Designing a minibinder against an EthD domain-containing protein

The target was an EthD domain-containing protein from an unclassified Arthrobacter.

Target sequence: MPTSIYFVQTNAVGGEDEEFNHWYDNVHLPEILQIPGFVAAQRFEFDAEATTAPAPDYRYVAVYEVEGSGAEAAAALRRAIPLLQMSETLDASRSLVLYKAITDRIVAP

Starting binder sequence: DAALEALLEAYLAAKPKPPTEAQRRRIRHQFHQTVREIAVEAERRGDEEKQEAVVDVFFRAVEAVGLDESHFV

Co-folded model of the target and the binder:
């Protein structure tokens, strides 16, 4: 059970979505998941066909599940960043926020 | 670490004028790649002092241009 999540909102540099997604899925996620405390990840894309909601500021979301101390995971992430293989297709428009779990996982009956 | 400080100084001096977003991304990417090579070698050697120095210099560079860790995740 995760104690926290990193909620990451991103865009690809215009026209570069294919390269961005390839890098994120095959290079970035695996490297992040080697960081102490990061135990699972899933990526999501805005589903324009399933909703009438206005287009969001960010097309992509990555949710990283964290176990243990959120503060220790944040410190581990900071130490790992210089080692990461980054892509120039990651747009400057992005958000990274750590959220602490305030409930247990609740599943539908 | 004098080599890392020299790298930081060179990076800050390389700022294009006027900067485009593409130019900023390219220069930042090149700096990160260079620092990453140092970080990987420090990790291979178990050189904890160099590992710490790399993190310090890296984030001083990041903050000097108005960025933070959110630009790398």
């Amino acid at each position: 059970m995760p104690t926290s999540i990193y909620f990451v909102q991103t865009n690809a540099v215009g026209g570069e979505d294919e390269e961005f997604n390839h890098w994120y899925d095959n290079v970035h996620l695996p490297e992040i998941l080697q960081i102490p405390g990061f135990v699972a990840a899933q990526r999501f894309e805005f589903d324009a066909e399933a909703t009438t909601a206005p287009a969001p500021d960010y097309r992509y979301v990555a949710v990283y599940e964290v176990e243990g101390s959120g503060a220790e995971a944040a410190a581990a992430l900071r130490r790992a960043i210089p080692l990461l293989q980054m892509s120039e297709t990651l747009d400057a428009s992005r958000s990274l926020v750590l959220y602490k779990a305030i409930t247990d996982r609740i599943v539908a009956p | 670490d004098a080599a890392l400080e020299a790298l930081l100084e060179a990076y800050l001096a390389a700022k294009p004028k006027p900067p485009t977003e593409a130019q900023r991304r390219r220069i930042r990417h090149q700096f990160h790649q260079t620092v990453r090579e140092i970080a990987v070698e420090a990790e291979r050697r178990g050189d904890e002092e160099k590992q710490e120095a790399v993190v310090d210099v890296f984030f001083r560079a990041v903050e000097a241009v108005g960025l933070d860790e959110s630009h790398f995740v």

Every statement about binding here rests on evaluating predicted structures, so neither structures nor outcomes were measured.

The first design made four substitutions in the binder: H29I and V40A in helix 2, E63A in helix 3, and F72W in the tail loop. His29 had rested against the target's Glu88, and Phe72 against its Ile81 and Met86, while Val40 and Glu63 only grazed its Leu83 and Arg78, respectively. The design underperformed the start in silico. Ile29 and Trp72 kept the same partners and Ala63 lost its faint contact, which left no clear explanation.

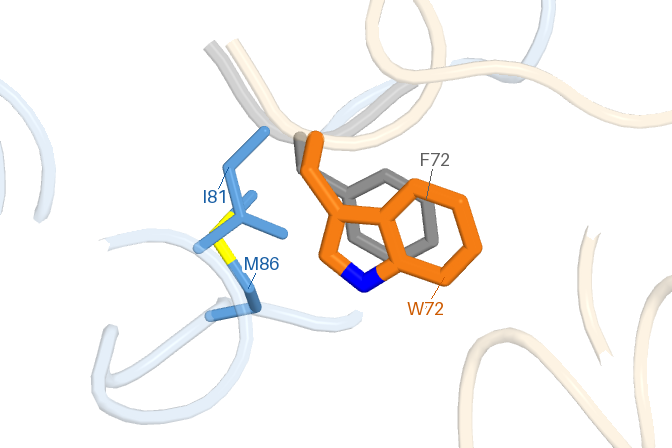
F72W is shown beside the target's Ile81 and Met86, with the old side chain gray, the new one orange and target residues blue. The close-ups each come from a single predicted structure, whose polar contacts are dashed; some don't hold up in repeat predictions, and the text doesn't count them.

Again from the start, R36M replaced a helix 2 arginine that lay against the target's Leu83 and Gln85 and hydrogen-bonded to the Leu83 backbone. Predicted binding was far weaker. Methionine touched both residues but made no hydrogen bond, suggesting that this stretch of target backbone needed a donor as well as a surface to lean on.

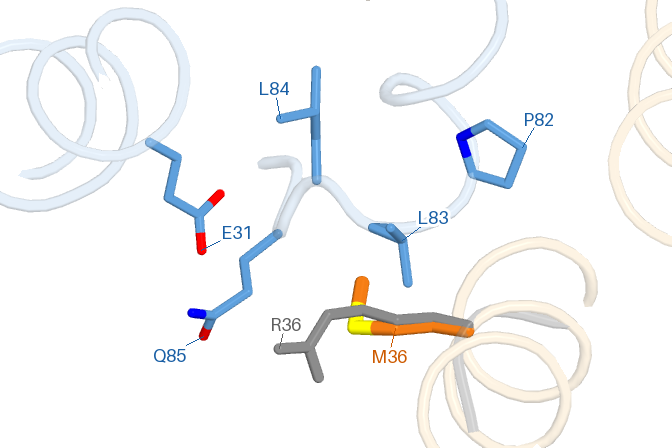
R36M is shown with the target's Leu83, Leu84 and Gln85.

One helical turn away, H32F changed a histidine that hydrogen-bonded to the target backbone at Ile81, Pro82 and Leu84 and touched Pro82 and Met86. The calculation disfavored it relative to the start. Phe32 found no lasting contact, probably because its ring lacked the nitrogens that let histidine engage the backbone.

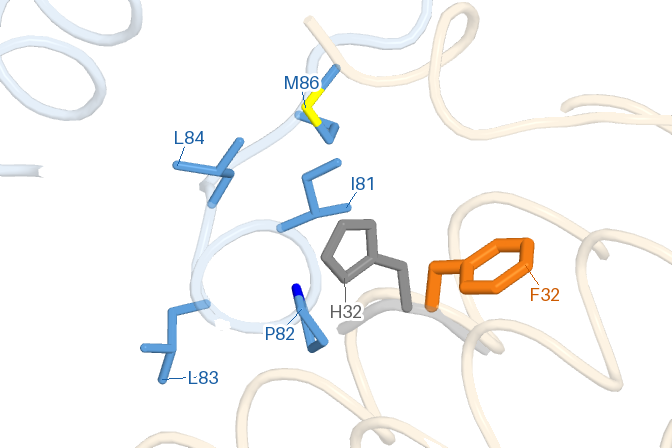
H32F appears among the target's Ile81, Pro82, Leu84 and Met86.

R36F put an aromatic ring in place of the arginine that bonded to the target's Leu83 backbone. This design was predicted to bind much more weakly than the start. It could not be placed reliably on the target, so its contacts were unknown, but phenylalanine, like methionine, had no side-chain donor to offer.

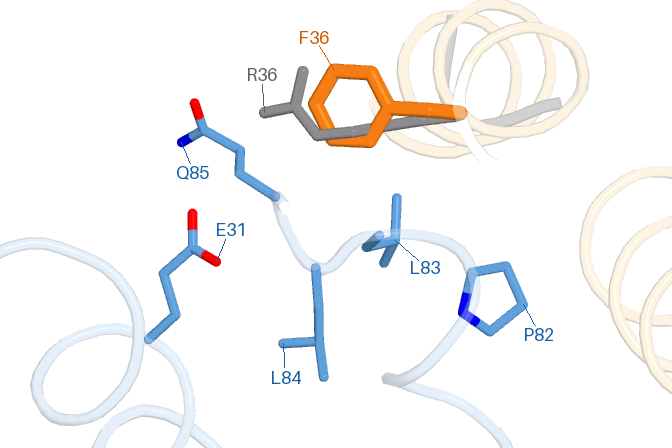
R36F is drawn with the target's Glu31 and Pro82 through Gln85.

The next design combined H32N and R36K in helix 2 with E69P and F72N in the tail. His32 and Arg36 had bonded to the target backbone, Glu69 had formed a salt bridge with the target's Arg78 and touched its Leu96, and Phe72 had covered its Ile81 and Met86. The combination underperformed the start by a wide margin in silico. No dependable binding arrangement emerged. Disturbing several polar and hydrophobic contacts at once may have been too much, though no single substitution could be blamed.

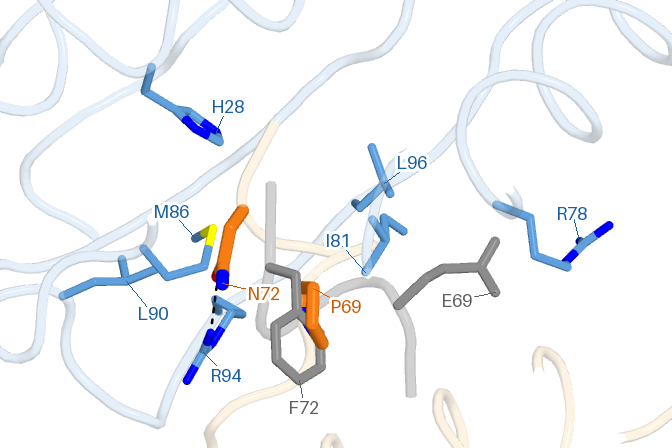
F72N and E69P are shown with target residues including Arg78, Ile81, Met86 and Leu96.

Another design carried H29Y, R36E and E43Q in helix 2, plus H71K in the tail. On the target, His29 had touched Glu88, Arg36 had bonded to Leu83, Glu43 had brushed that same leucine, and His71 had hydrogen-bonded to Arg94. Binding was predicted to be far worse than for the start. The modelled complex was too uncertain to read. Glutamate at position 36 could not donate arginine's hydrogen bond, a plausible contributor that this design did not isolate.

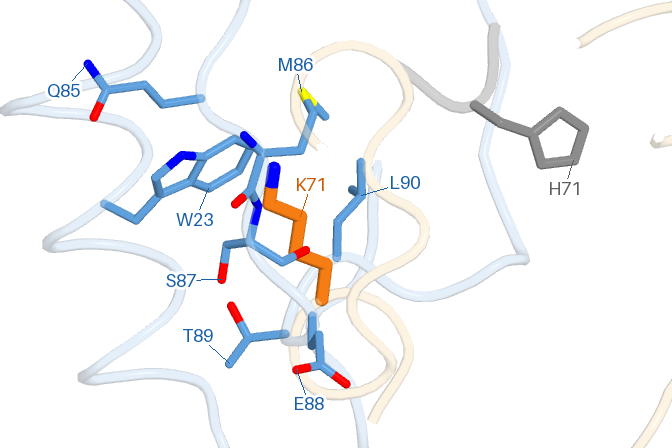
H71K is shown with the variant laid onto the earlier design's pose, alongside the target's Trp23 and Gln85 through Leu90.

Then came T34Q in helix 2, with Q51M, E52D and F59W in helix 3. Of the old residues, only Phe59 had a steady contact, against the target's Arg78 and Ile81. This design was predicted to bind more tightly than the start, and it became the running best, with all four substitutions carried forward. Met51 reached the target's Leu83, and Asp52 formed a salt bridge with its Arg79. Trp59 kept the old packing and added a hydrogen bond to the target's Arg78 backbone, as an indole NH can, while Gln34 stayed out of contact. The binder's Glu48 also paired with Arg79, and its Glu43 settled against Leu83. Better cover of that leucine, charge pairing and the new hydrogen bond could all have helped.

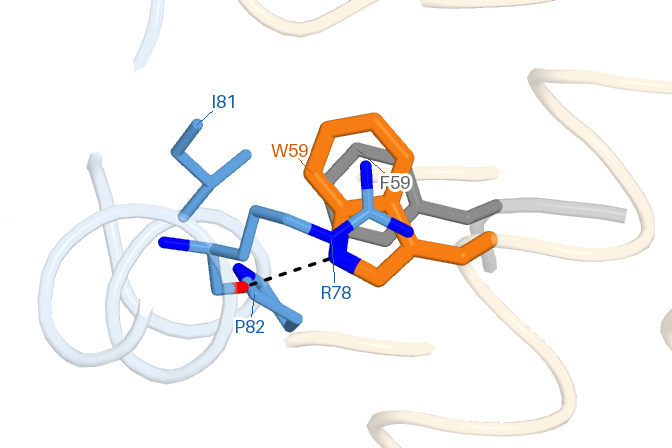
F59W is shown beside the target's Arg78, Ile81 and Pro82.

On that background, V73L enlarged the binder's terminal residue, which sat against the target's Val8, Leu77 and Leu96. Predicted binding was essentially unchanged, and valine stayed. Leucine kept those contacts and also reached the target's Ile32, so this hydrophobic patch seemed to accept the extra carbon without rewarding it.

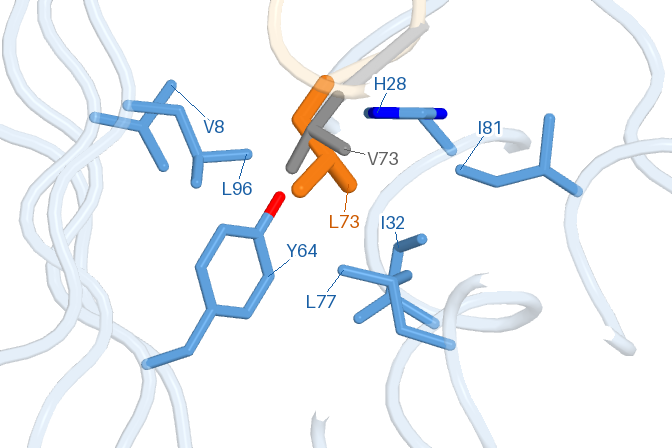
V73L appears with target residues including Val8, Ile32, Leu77 and Leu96.

V55E put an acid in helix 3, where valine had leaned on the target's Arg79. The calculation rated it about level with the running best, and it was not kept. Glu55 retained the packing and added a salt bridge, perhaps of little value because the binder's Glu48 and Asp52 already paired with that arginine.

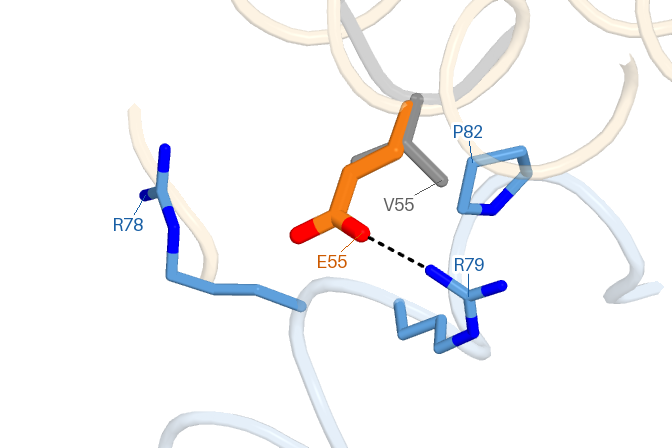
V55E is drawn with the target's Arg78, Arg79 and Pro82.

The next design joined A39L in helix 2, D52Y in helix 3, and H71F and V73A in the tail. On the target, Ala39 had touched Leu83, Asp52 had paired with Arg79, His71 had bonded to Arg94, and Val73 had occupied the patch around Leu77. It was predicted to bind worse than the running best. Tyr52 made no steady contact, and both salt bridges to Arg79 disappeared. Leu39 touched the target's Pro82 and Leu83, but the binder's Glu43 and Met51 lost hold of Leu83. Phe71 stayed against Arg94, while Ala73 left its patch and bonded through its backbone to the target's Tyr24 and His28. Any of these losses might have mattered.

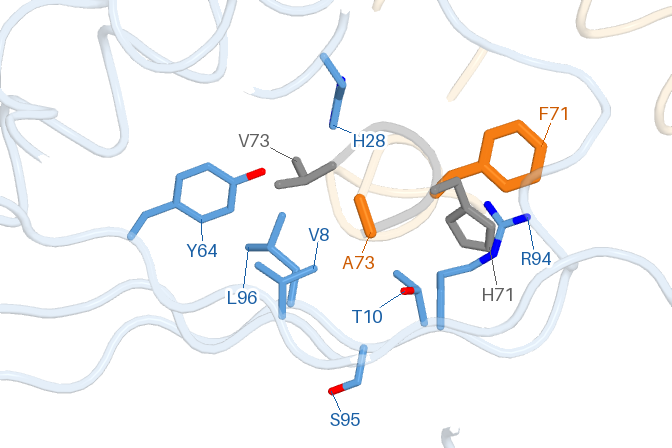
V73A and H71F are shown with target residues including Val8, His28, Arg94 and Leu96.

A39W changed only the alanine facing the target's Leu83. The calculation strongly disfavored it against the running best. Trp39 still touched Leu83, but the binder's Glu43 and Met51 no longer did, and its Glu48 lost the salt bridge to the target's Arg79. The same losses had accompanied Leu39, suggesting that bulk here crowded out neighboring contacts.

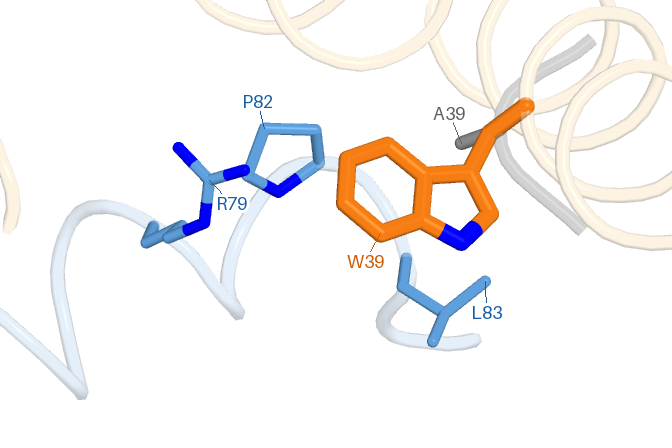
A39W appears beside the target's Arg79, Pro82 and Leu83.

R25Y and H32Q in helix 2 were then combined with W59E in helix 3 and F72L in the tail. Arg25 had touched the target's Glu88, His32 and Trp59 had both packed against the target and bonded to its backbone, and Phe72 had lain on its Ile81 and Met86. Predicted binding fell far below that of the running best. Gln32 kept some backbone bonding but lost the packing, Leu72 traded Met86 for the target's Arg78, and Tyr25 moved to its Ala92 and Arg94. Glu59 paired with Arg78, while the binder's Glu63 and Glu69 lost their bridges to it. Removing three rings around the target's Ile81 was a likely cost, though their shares could not be separated.

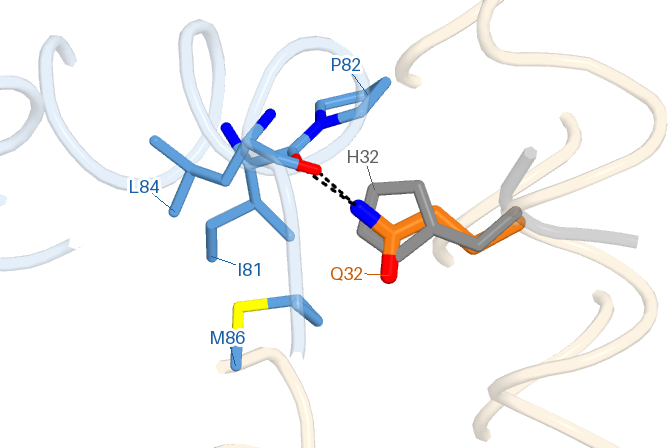
H32Q is shown with the target's Ile81, Pro82, Leu84 and Met86.

Another design brought together A39L in helix 2, M51L and F58R in helix 3, and F72H in the tail. All four old residues had met hydrophobic parts of the target: Ala39 and Met51 at Leu83, Phe58 at Ile81 and Pro82, and Phe72 at Ile81 and Met86. In silico, it greatly underperformed the running best. Its position on the target was unresolved, so it was only a guess that charged or polar groups suited this greasy surface poorly, or that Leu39 added crowding.

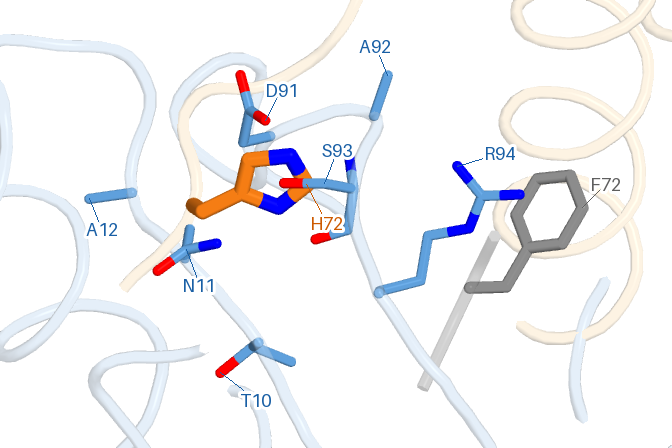
F72H is shown with the variant laid onto the earlier design's pose, near the target's Thr10 through Ala12 and Asp91 through Arg94.

H29F replaced the helix 2 histidine that rested on the target's Glu88. It outperformed the running best in silico and took its place, so Phe29 was carried forward. The new ring lay across the target's Ser87 and Glu88, and the binder's Arg28 gained a hydrogen bond to the target's Leu90 backbone. Nearby, the binder's His32 shifted its packing from Ile81 to Met86 and lost its bond to Leu84. The larger, less polar ring may have seated the helix better along this target loop.

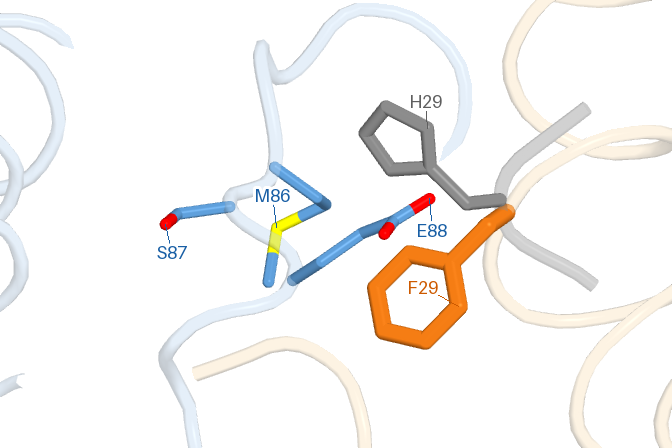
H29F is drawn beside the target's Met86, Ser87 and Glu88.

Farther along helix 2, E43H changed a glutamate that lay against the target's Leu83. The design was predicted to bind much more weakly than the new running best. His43 still touched Leu83. The binder's Arg28 lost its backbone bond, while its Arg26 gained a salt bridge to the target's Glu88. These contacts did not explain so large a drop.

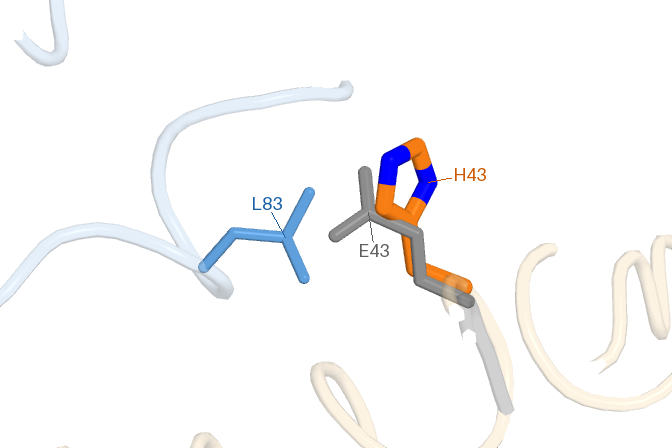
E43H is shown with the target's Leu83.

E37R reversed the charge of a helix 2 residue that had no steady contact with the target. Predicted binding was weaker than for the running best. Arg37 made no contact either, and although the binder's Phe29 and His32 gained contacts, its Arg28 again lost the bond to the target's Leu90. The effect was presumably indirect, perhaps through charge or the seating of the helix.

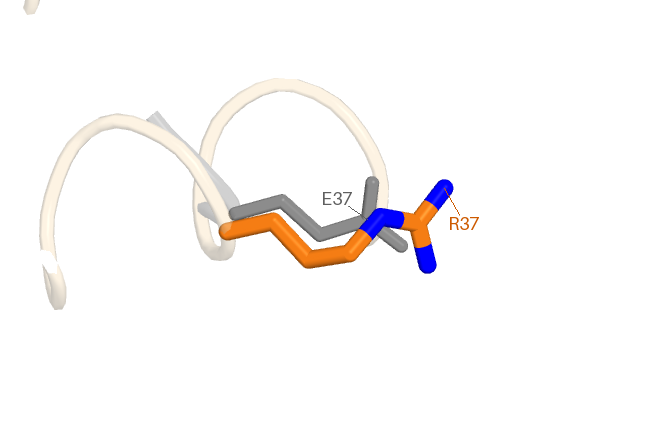
E37R is shown with no target residue close enough to be drawn.

R28M, F29H and A39V in helix 2 came together with V55D in helix 3. On the target, Arg28 had bonded to Leu90, Phe29 had covered Ser87 and Glu88, Ala39 had touched Leu83, and Val55 had leaned on Arg79. The calculation disfavored this design relative to the running best. Met28 lost contact, though the binder's Arg25 took over the Leu90 bond, and Asp55 only skimmed the target. His29 touched the target's Met86 and Glu88, and Val39 added its Pro82, while the binder's Met51 and Val54 lost their packing. Undoing H29F and enlarging position 39 were both plausible costs.

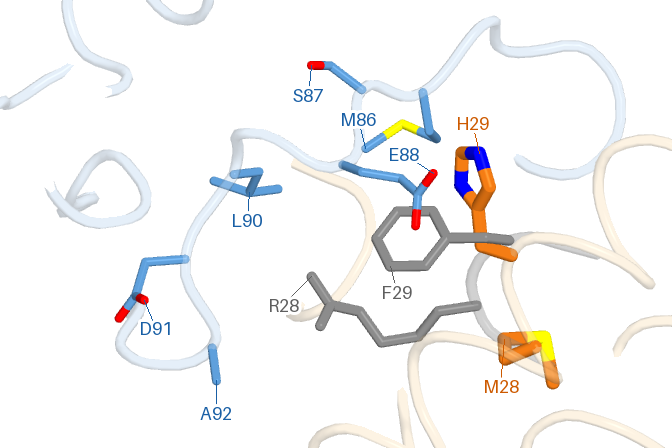
F29H and R28M appear with target residues including Met86, Ser87, Glu88 and Leu90.

The best design overall was therefore the one carrying H29F, T34Q, Q51M, E52D and F59W. It was predicted to bind far better than the start, and its interface was modelled with confidence.

Final binder sequence: DAALEALLEAYLAAKPKPPTEAQRRRIRFQFHQQVREIAVEAERRGDEEKMDAVVDVFWRAVEAVGLDESHFV

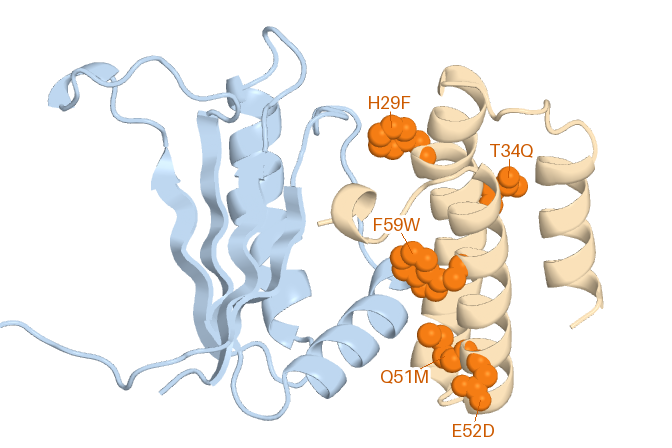
The whole final complex is shown with the target pale blue, the binder pale orange and the side chains that differ from the start as orange spheres.

So what did this target want from a binder? The predictions favored hydrogen-bond donors facing its backbone from Ile81 to Leu84, supplied by the binder's His32 and Arg36. Around them they favored hydrophobic cover for the target's Ile81, Pro82, Leu83 and Met86, from Met51 and the rings of Phe58, Trp59 and Phe72, although those positions were only changed in groups. Phenylalanine at binder position 29, against the target's Ser87 and Glu88, was the one gain traced to a single substitution. The favored design also set acids at positions 48, 52, 63 and 69 against the target's Arg79 and Arg78, polar Ser70 and His71 against its Arg94, and valine at position 73 on the patch around its Leu77, where leucine did about as well.

The predictions argued against nonpolar replacements at binder positions 32 and 36, bulk at position 39, histidine in place of Glu43 and arginine in place of Glu37. Designs that stripped aromatic rings from around the target's Ile81 also fared poorly in the calculation, and another acid beside its already paired Arg79 brought no predicted gain.